# Design review: a nanobody against an S24 family peptidase from Bacteroidales

Target, S24 family peptidase (possibly one domain of it): MLLKAVKSGHTNYRISEDTKITQPTIGNYVNGKTKPTYANAKILIDYFSGINIKPKELANPTDTLTPIKTNNQGVPYYNVDFIGGFDLVENDQTTTPDYYIDFQKYNSADCWCNVTGHSMEPSISNGDIIALKEIKEWRIFLPFGEIYAIVTPEHKTIKKVTGTLNPEKFLLIPLNSSTEFQPQEIPISIIMKVYKVLGCVKKF
Starting nanobody: QVQLVESGGGLVRTGGSLRLSCAASGSFSGSLVFKWYRQAPGLQREWIATIYNIYYDEYASSVEGRFTGSRENEETVYLYLNNLEPEDTAVYYCEVYPVSSKESYWGQGTQVTVSS

Here is the predicted structure of the unmutated complex.
Amino acid sequence: MLLKAVKSGHTNYRISEDTKITQPTIGNYVNGKTKPTYANAKILIDYFSGINIKPKELANPTDTLTPIKTNNQGVPYYNVDFIGGFDLVENDQTTTPDYYIDFQKYNSADCWCNVTGHSMEPSISNGDIIALKEIKEWRIFLPFGEIYAIVTPEHKTIKKVTGTLNPEKFLLIPLNSSTEFQPQEIPISIIMKVYKVLGCVKKF
Amino acid sequence: QVQLVESGGGLVRTGGSLRLSCAASGSFSGSLVFKWYRQAPGLQREWIATIYNIYYDEYASSVEGRFTGSRENEETVYLYLNNLEPEDTAVYYCEVYPVSSKESYWGQGTQVTVSS
């Protein structure tokens, strides 16, 4: 009853982030596969009884940042494309940042790099730079419905990620609605690294 | 060969509710992504909802909060239409995209008519 009514106003990701109950657990409650424990039921009842309308996350504003190049304060920017050149950042200790970006909202990132491709347009455009934070324990917990940069042995990609009925697979969802870009399943076993995309800076 | 059958349409008064269903039949492997569209007379087909799986759905802003999708099983989804208004009058279509085949299939549509 309560969880079914909530689905109309919130995503499972949002509920998970606000309550600290895992996304798979929330999903199982919403679909009736499991019943909440007393503790989790109380958390969810309190959450929905006191719901404040959170501001919708807007598309990130277009920022005209002037990078601070004179010191190492901030998050390193690498002038490489995530899809085609990021191996140099991960594997080659001689790769140095071009400069550092001090952007308060995203300073928890591990790095910035370039993005190419159109599967996440218009939210993330070809030529934008993105802030990445590695999620080291992603096998334990990965919030669904967010945008991730995923590394496999052969490929790197940026997609929205959610689960499937097969617990050994993720569903990768492009934000671009064109028929050229369609959801894909990926075996979890081939994923080497996962980065959360914290945000992007648009280039004009 | 994949076939889709939409059902649950009909005539309802303003403020009423309907439950549409979409059932896919055929041989599938992997996830099925279901999408709902509607087309009012003289207008272009409008996307209204995507049901990716049991964990995640998306809605057009025009119907968010009033329409709710759910998934009964891997091959059947529902769309609950609440607080219907005359402008919701349309033929409602279901599309299924089997992720492994990468080919979309469409149903014949189900008519929803909302009277004042």

No laboratory measurements were used here: the structures and the binding effects alike are computational predictions. Residues are numbered sequentially along each chain as shown, not by an antibody scheme.

1. The first candidate makes two edits to the starting design, Y to P at position 55 (CDR2) and Y to I at position 97 (CDR3). For binding to the target, the pair is predicted to be strongly detrimental, and the starting design stays the parent. In that parent, binder Y55 packs against target F144, and binder Y97 against target Q182 and P183. The model finds no reliable placement for either replacement. Both edits remove an aromatic ring, which probably costs packing, though the two effects can't be separated.

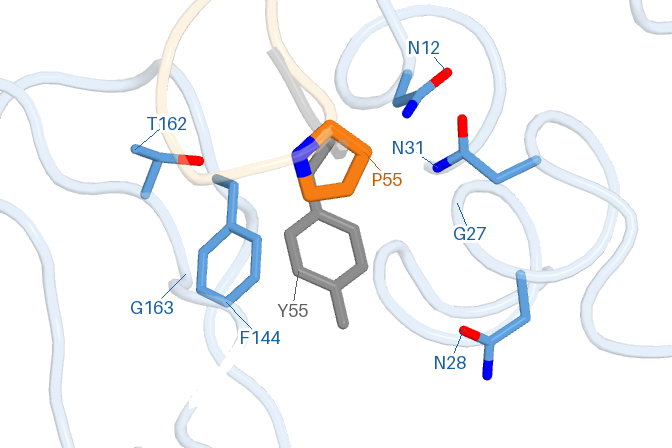
Y to P at position 55, laid onto the earlier design's pose near target F144, T162 and G163; the old side chain is gray, the new one orange and the target's residues blue. In every panel, a dashed line is a polar contact in that particular model; the text goes by what most predictions agree on, which may be fewer bonds.

2. Next come three CDR2 edits: N to H at position 53, Y to L at position 55 and Y to D at position 56. Predicted engagement of the target by this variant wanes, and the parent is kept. The parent's N53 hydrogen-bonds to target T162 and to the backbone of G163. Its Y55 sits on F144, while Y56 packs on G145, K160 and I173 and hydrogen-bonds to K160. None of the new side chains is placed with confidence. Aspartate could in principle attract the positive K160, but it lacks tyrosine's ring, a likely loss in packing.

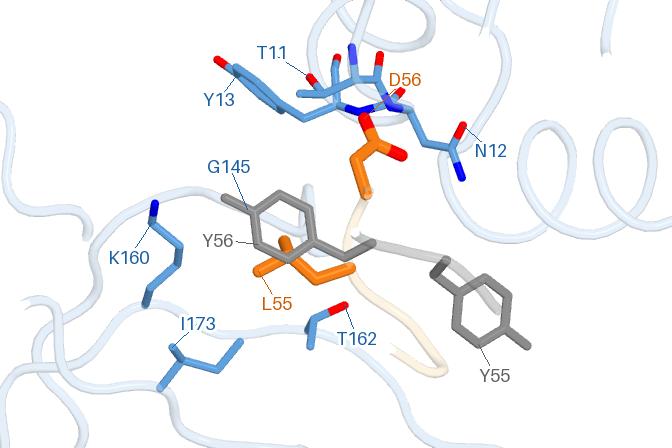
Y to L at position 55 and Y to D at position 56, laid onto the earlier design's pose, with target G145, K160, T162 and I173.

3. This candidate combines I to R at position 54 and Y to W at position 55, both in CDR2, with P to A at position 98 in CDR3. With all three introduced, the complex with the target is predicted to be tighter, and the candidate becomes the new parent. W55 keeps the contact with target F144 and adds one with G163, perhaps because its aromatic surface is larger. I54 only grazed target L165, and R54 holds no lasting contact. Position 98 has none before or after. The tryptophan is the visible gain, but the credit belongs to the set.

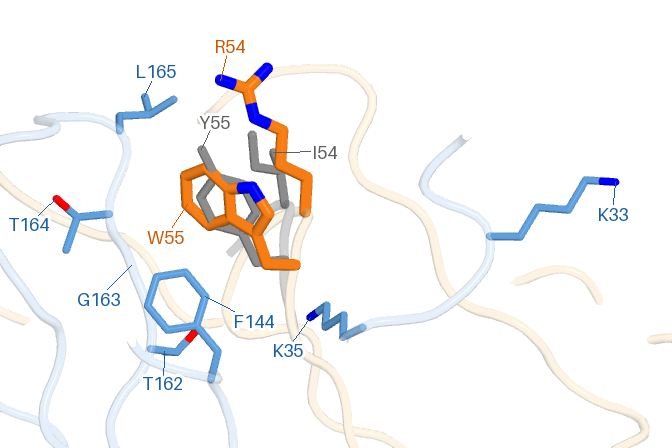
I to R at position 54 and Y to W at position 55, with target F144, T162, G163, T164 and L165.

4. Two edits follow, R to V at position 54 and Y to T at position 97. Introducing them into the binder is predicted to lower its affinity for the target substantially, so the parent stands. Position 54 makes no steady contact in either version. At position 97 the change is plain: tyrosine packs on target Q182 and P183, and threonine reaches neither. The binder's Y52 also loses its packing on L171. Threonine is probably too small to replace the tyrosine, although a contribution from position 54 can't be excluded.

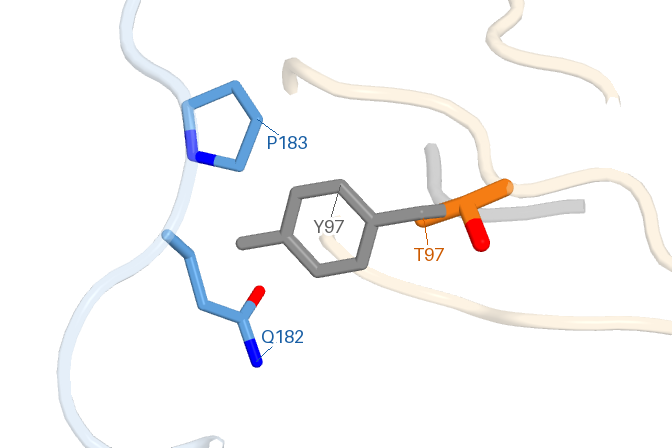
Y to T at position 97, with target Q182 and P183.

5. Here G becomes R at position 30 and S becomes H at position 31, both in CDR1, and Y becomes S at position 56. For this variant, predicted affinity for the target relative to the parent falls a long way, and the edits are dropped. The parent's G30 lightly touches target E185. Its S31 packs on E185 and hydrogen-bonds to it through both backbone and side chain. Y56 packs on G145, T162 and I173 and hydrogen-bonds to K160. No replacement has a dependable position. Serine at 56 is small and has no ring, a plausible part of the cost.

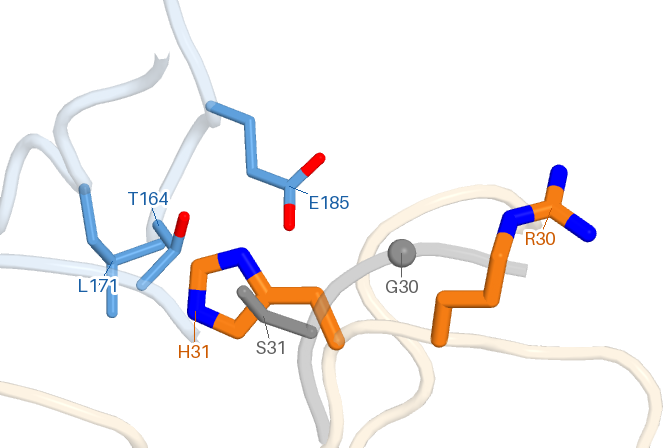
G to R at position 30 and S to H at position 31, laid onto the earlier design's pose, with target T164, L171 and E185.

6. Tried together: G to I at position 30, V to N at position 33 and S to D at position 100. Binding to the target drops sharply, per model, and the parent is unchanged. All three parent residues make only light contacts: G30 and S100 with target E185, V33 with L171 and P183. The new side chains can't be placed with any certainty. Aspartate would bring a negative charge close to the negative E185, so repulsion is one possible reason.

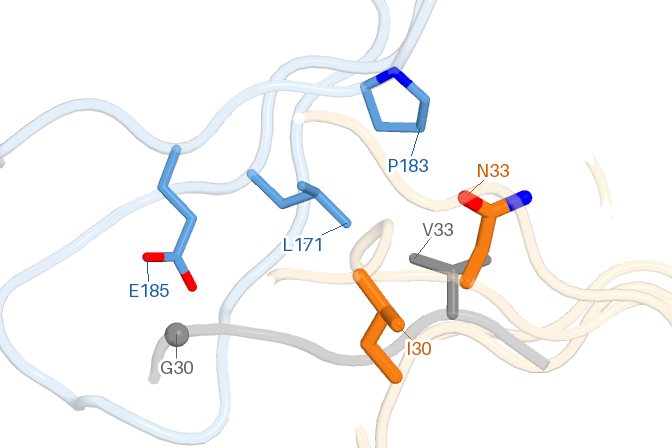
G to I at position 30 and V to N at position 33, with target L171, P183 and E185.

7. This candidate carries W to L at position 55 and Y to S at position 97. For binding to the target, the combination is predicted to be severely detrimental and is not carried forward. W55 rests on target F144 and G163, and Y97 on Q182 and P183. Neither leucine nor serine gets a trustworthy pose. Two aromatic side chains disappear at once, which probably weakens the packing, but the share owed to each position remains unknown.

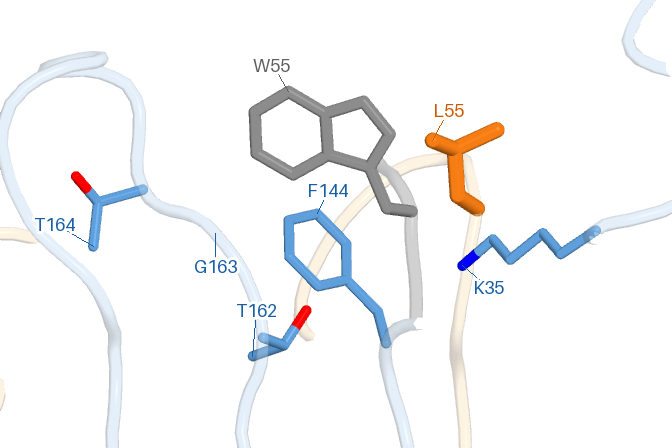
W to L at position 55, laid onto the earlier design's pose, with target F144, T162, G163 and T164.

8. The edits are Y to V at position 52 and N to S at position 53. Predicted engagement of the target by the variant wanes, and the parent remains. V52 keeps the packing on target I173 but not on L171, in line with its smaller size. S53 retains the hydrogen bond to T162 and loses the one to the backbone of G163. The whole pose shifts. Binder S31, W47 and V99 gain packing on L171, S177 and E185 respectively, while Y56 loses its hydrogen bond to K160 and E58 its salt bridge with the same lysine.

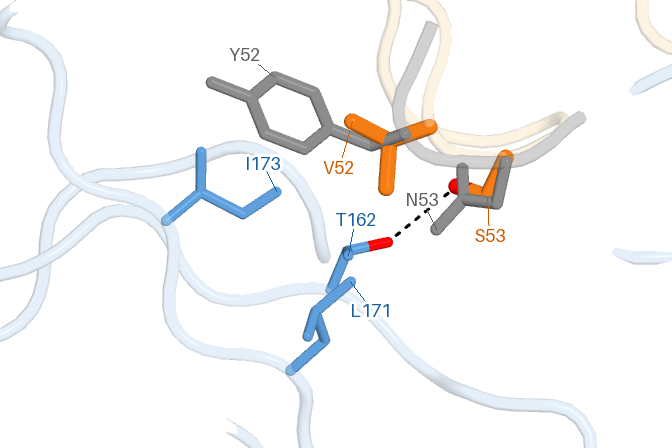
Y to V at position 52 and N to S at position 53, with the old binder laid onto the new pose and target T162, L171 and I173 drawn.

9. Now Y becomes R at position 56 and S becomes G at position 100. When these are introduced, the complex with the target is predicted to be much weaker, and the parent holds. Y56 packs on target G145, T162 and I173 and hydrogen-bonds to K160; S100 only skims E185. The model is unsure where either new residue goes. Arginine puts a positive charge near the positive K160, so repulsion may add to the loss of the ring.

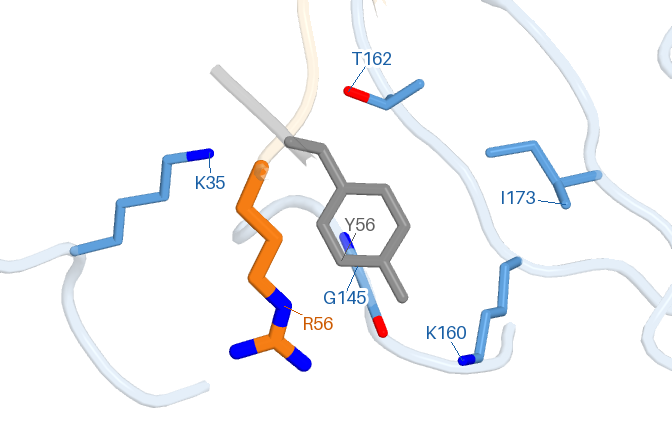
Y to R at position 56, laid onto the earlier design's pose, with target G145, K160, T162 and I173.

10. Three edits are made: G to R at position 30, V to W at position 33 and R to Y at position 54. Introducing them is predicted to lower the binder's affinity for the target greatly, and none is kept. The parent's G30 and V33 make slight contacts, with target E185 and with L171 and P183, while R54 has no steady partner. All three new side chains are left without a convincing pose. Tryptophan is far bulkier than valine and may not fit at position 33, but the contacts don't settle the matter.

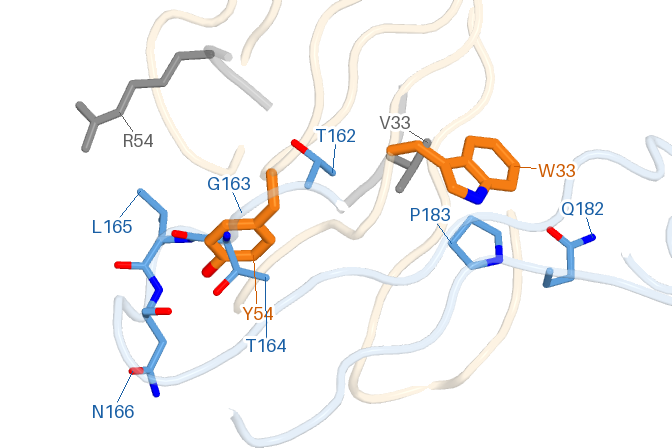
V to W at position 33 and R to Y at position 54, laid onto the earlier design's pose, with target G163, T164, L165, Q182 and P183.

11. Lysine goes in twice, G to K at position 30 and R to K at position 54. For this variant, predicted affinity for the target relative to the parent falls, and the parent is retained. K30 trades a faint touch on target E185 for an equally faint one on L165, and K54, like R54, has no steady contact. The changes lie nearby: S31 loses its backbone hydrogen bond to E185, and V99 its packing on P183. Those losses may explain the result, since positive charge is the same at position 54 before and after.

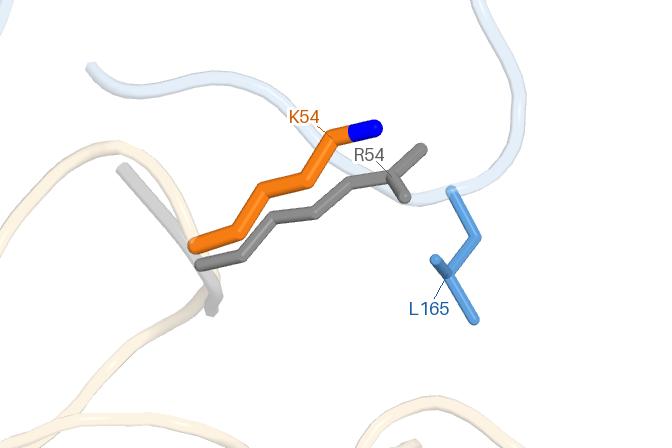
R to K at position 54, with target L165.

12. This candidate has S to P at position 31 and N to S at position 53. Binding to the target improves, per model, and the candidate becomes the parent. P31 gives up both hydrogen bonds to target E185 but packs on T164 and E185. S53 keeps the hydrogen bond to T162 and now packs on it too, without the bond to the backbone of G163. Binder Y52 gains packing on P183. Added packing may outweigh the lost hydrogen bonds. N to S at 53 also appeared in a weaker candidate with Y52 altered, so its own effect is unresolved.

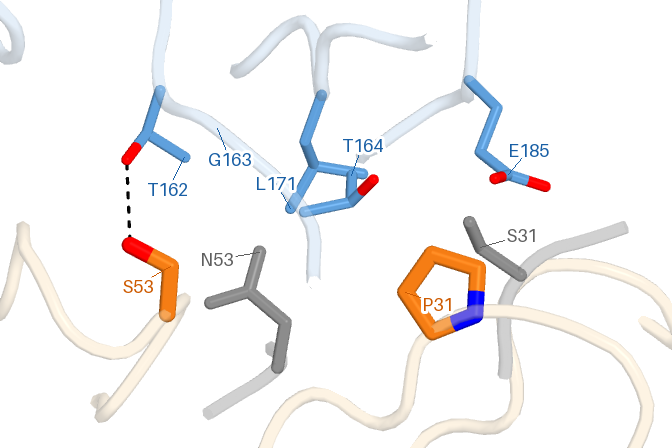
S to P at position 31 and N to S at position 53, with target T162, G163, T164, L171 and E185.

13. V to N at position 33, Y to W at position 52 and Y to L at position 97 are combined. For binding to the target, they are predicted to be highly detrimental, and the parent stays in place. Its V33 packs on target P183, Y52 on I173 and P183, and Y97 on Q182 and P183. The replacements have no well-defined positions. Asparagine is polar where valine met a nonpolar proline, a likely mismatch, though any of the three edits could be responsible.

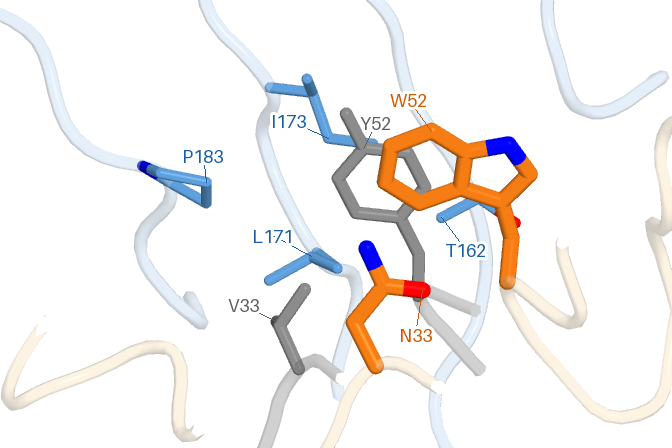
V to N at position 33 and Y to W at position 52, with target T162, L171, I173 and P183.

14. The edits here are Y to S at position 52, S to M at position 53 and S to G at position 100. Predicted engagement of the target wanes severely, and they go no further. The parent's Y52 packs on target I173 and P183, S53 packs on and hydrogen-bonds to T162, and S100 has a marginal contact with E185. No new pose can be relied on. Methionine's side chain can't supply the hydroxyl that serine offers T162, which may be part of the loss.

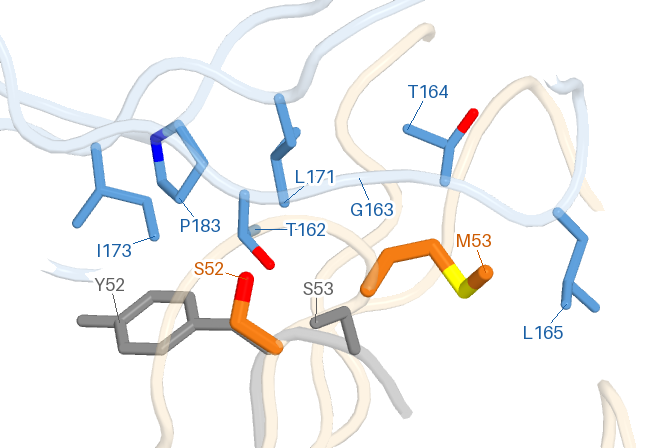
Y to S at position 52 and S to M at position 53, laid onto the earlier design's pose, with target T162, L171, I173 and P183.

15. F becomes V at position 34 in CDR1, and D becomes M at position 57 in CDR2. With both introduced, the complex with the target is predicted to be tighter, and this is the new parent. Neither position has a steady target contact before or after. The one recorded change is a loss, the hydrogen bond from binder Y56 to target K160. The contacts therefore don't explain the gain.

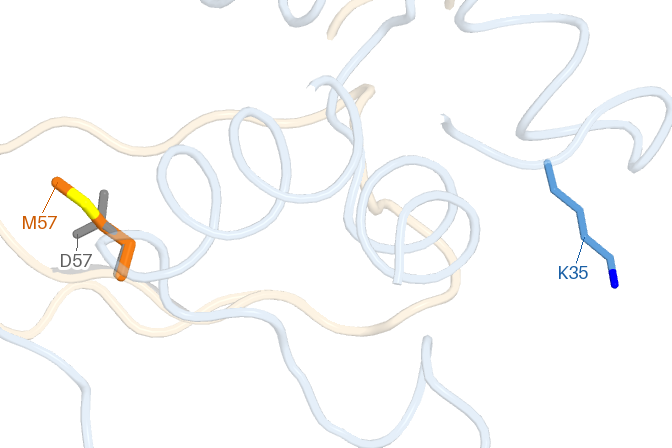
D to M at position 57, with target K35.

16. Two edits are tested, P to R at position 31 and W to T at position 55. Introducing them is predicted to lower the binder's affinity for the target markedly, and the parent is kept. P31 packs on target T164 and E185, and W55 on F144, G163 and T164. Neither new residue is confidently positioned. Arginine might be expected to suit the acidic E185, yet threonine at 55 gives up a broad aromatic surface, which probably hurts.

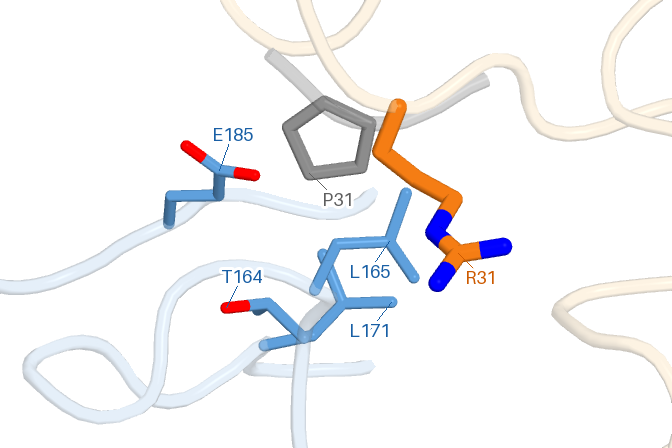
P to R at position 31, with target T164, L165, L171 and E185.

17. P to H at position 31, R to W at position 54 and E to T at position 58 are made together. For this variant, predicted affinity for the target relative to the parent falls steeply, and the parent is unchanged. H31 actually gains contacts, packing on target T164, L171 and E185 and hydrogen-bonding to the backbone of L165. S100 gains a hydrogen bond to E185. Against that, W54 loses R54's packing on L165, W55 lets go of T164, Y97 lets go of P183, and the pose shifts. T58 is uncharged and can't keep E58's salt bridge with K160, a probable cost.

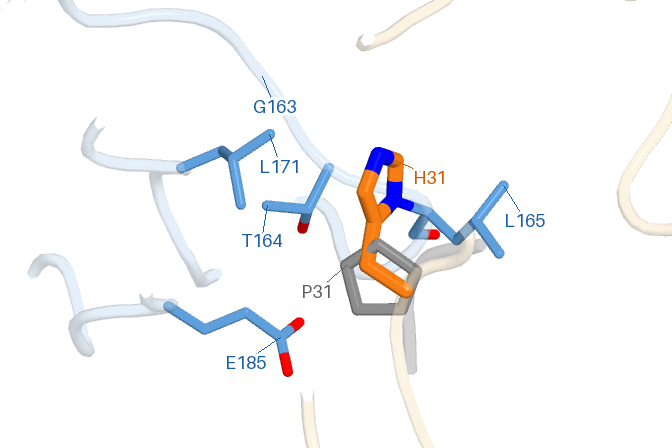
P to H at position 31, with the old binder laid onto the new pose and target T164, L165, L171 and E185 drawn.

18. The edits are Y to W at position 52, S to A at position 53 and V to T at position 99. Binding to the target drops heavily, per model, and the parent stands. Its Y52 packs on target I173 and P183, S53 packs on and hydrogen-bonds to T162, and V99 packs on L171 and Q184. The model commits to no pose for the new side chains. Alanine has no hydroxyl with which to hydrogen-bond to T162, one likely contributor among three edits.

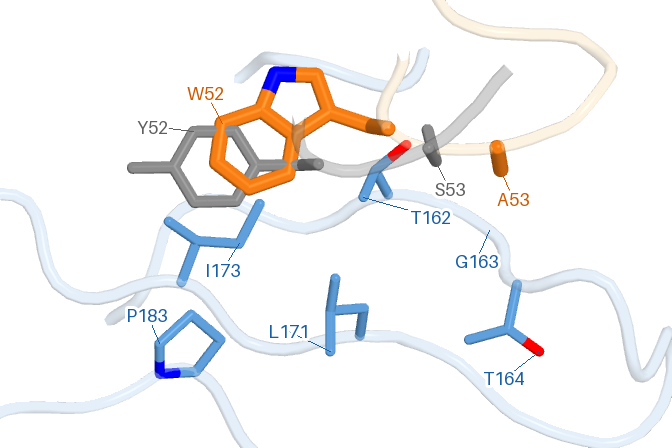
Y to W at position 52 and S to A at position 53, with target T162, I173 and P183.

The best design overall is the parent from candidate 15, predicted to bind far better than the starting nanobody. It carries S31P, F34V, N53S, I54R, Y55W, D57M and P98A.

Final design: QVQLVESGGGLVRTGGSLRLSCAASGSFSGPLVVKWYRQAPGLQREWIATIYSRWYMEYASSVEGRFTGSRENEETVYLYLNNLEPEDTAVYYCEVYAVSSKESYWGQGTQVTVSS

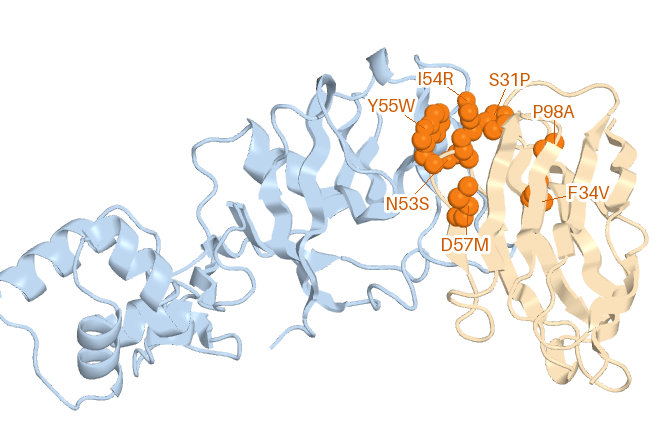
The whole final complex, with the target pale blue, the binder pale orange and the side chains that differ from the start shown as orange spheres.

What this target wants from a binder, as far as the predictions go, is an aromatic CDR2 backed by one tyrosine in CDR3. They favor tryptophan at position 55, over target F144, G163 and T164; proline, leucine and threonine there all appear in weaker candidates. Tyrosine is favored at 52, against I173 and P183, and at 56, against G145, K160 and I173. Even tryptophan at 52 comes with large losses, so a ring alone may not be enough. Tyrosine at 97 covers Q182 and P183, and isoleucine, threonine, serine and leucine all accompany large losses.

Around these, the predictions favor a small hydroxyl side chain at 53 for T162, a small nonpolar valine at 33 near P183, valine at 99 on L171 and Q184, and a negative charge at 58 for K160. Proline is the favored residue at 31, beside T164 and E185; histidine and arginine there fare badly in company. Arginine at 54 is best left alone, since valine, tyrosine, lysine and tryptophan all came with losses. So did every edit at 30 and 100.

The things to avoid are trading the aromatic residues for small or aliphatic ones, placing positive charge at 56 near K160, and giving up the acid at 58. Nearly all these edits were tested in groups, so each lesson is a lean, not a proof. The gains that came with edits at 34, 57 and 98 have no explanation in direct contacts.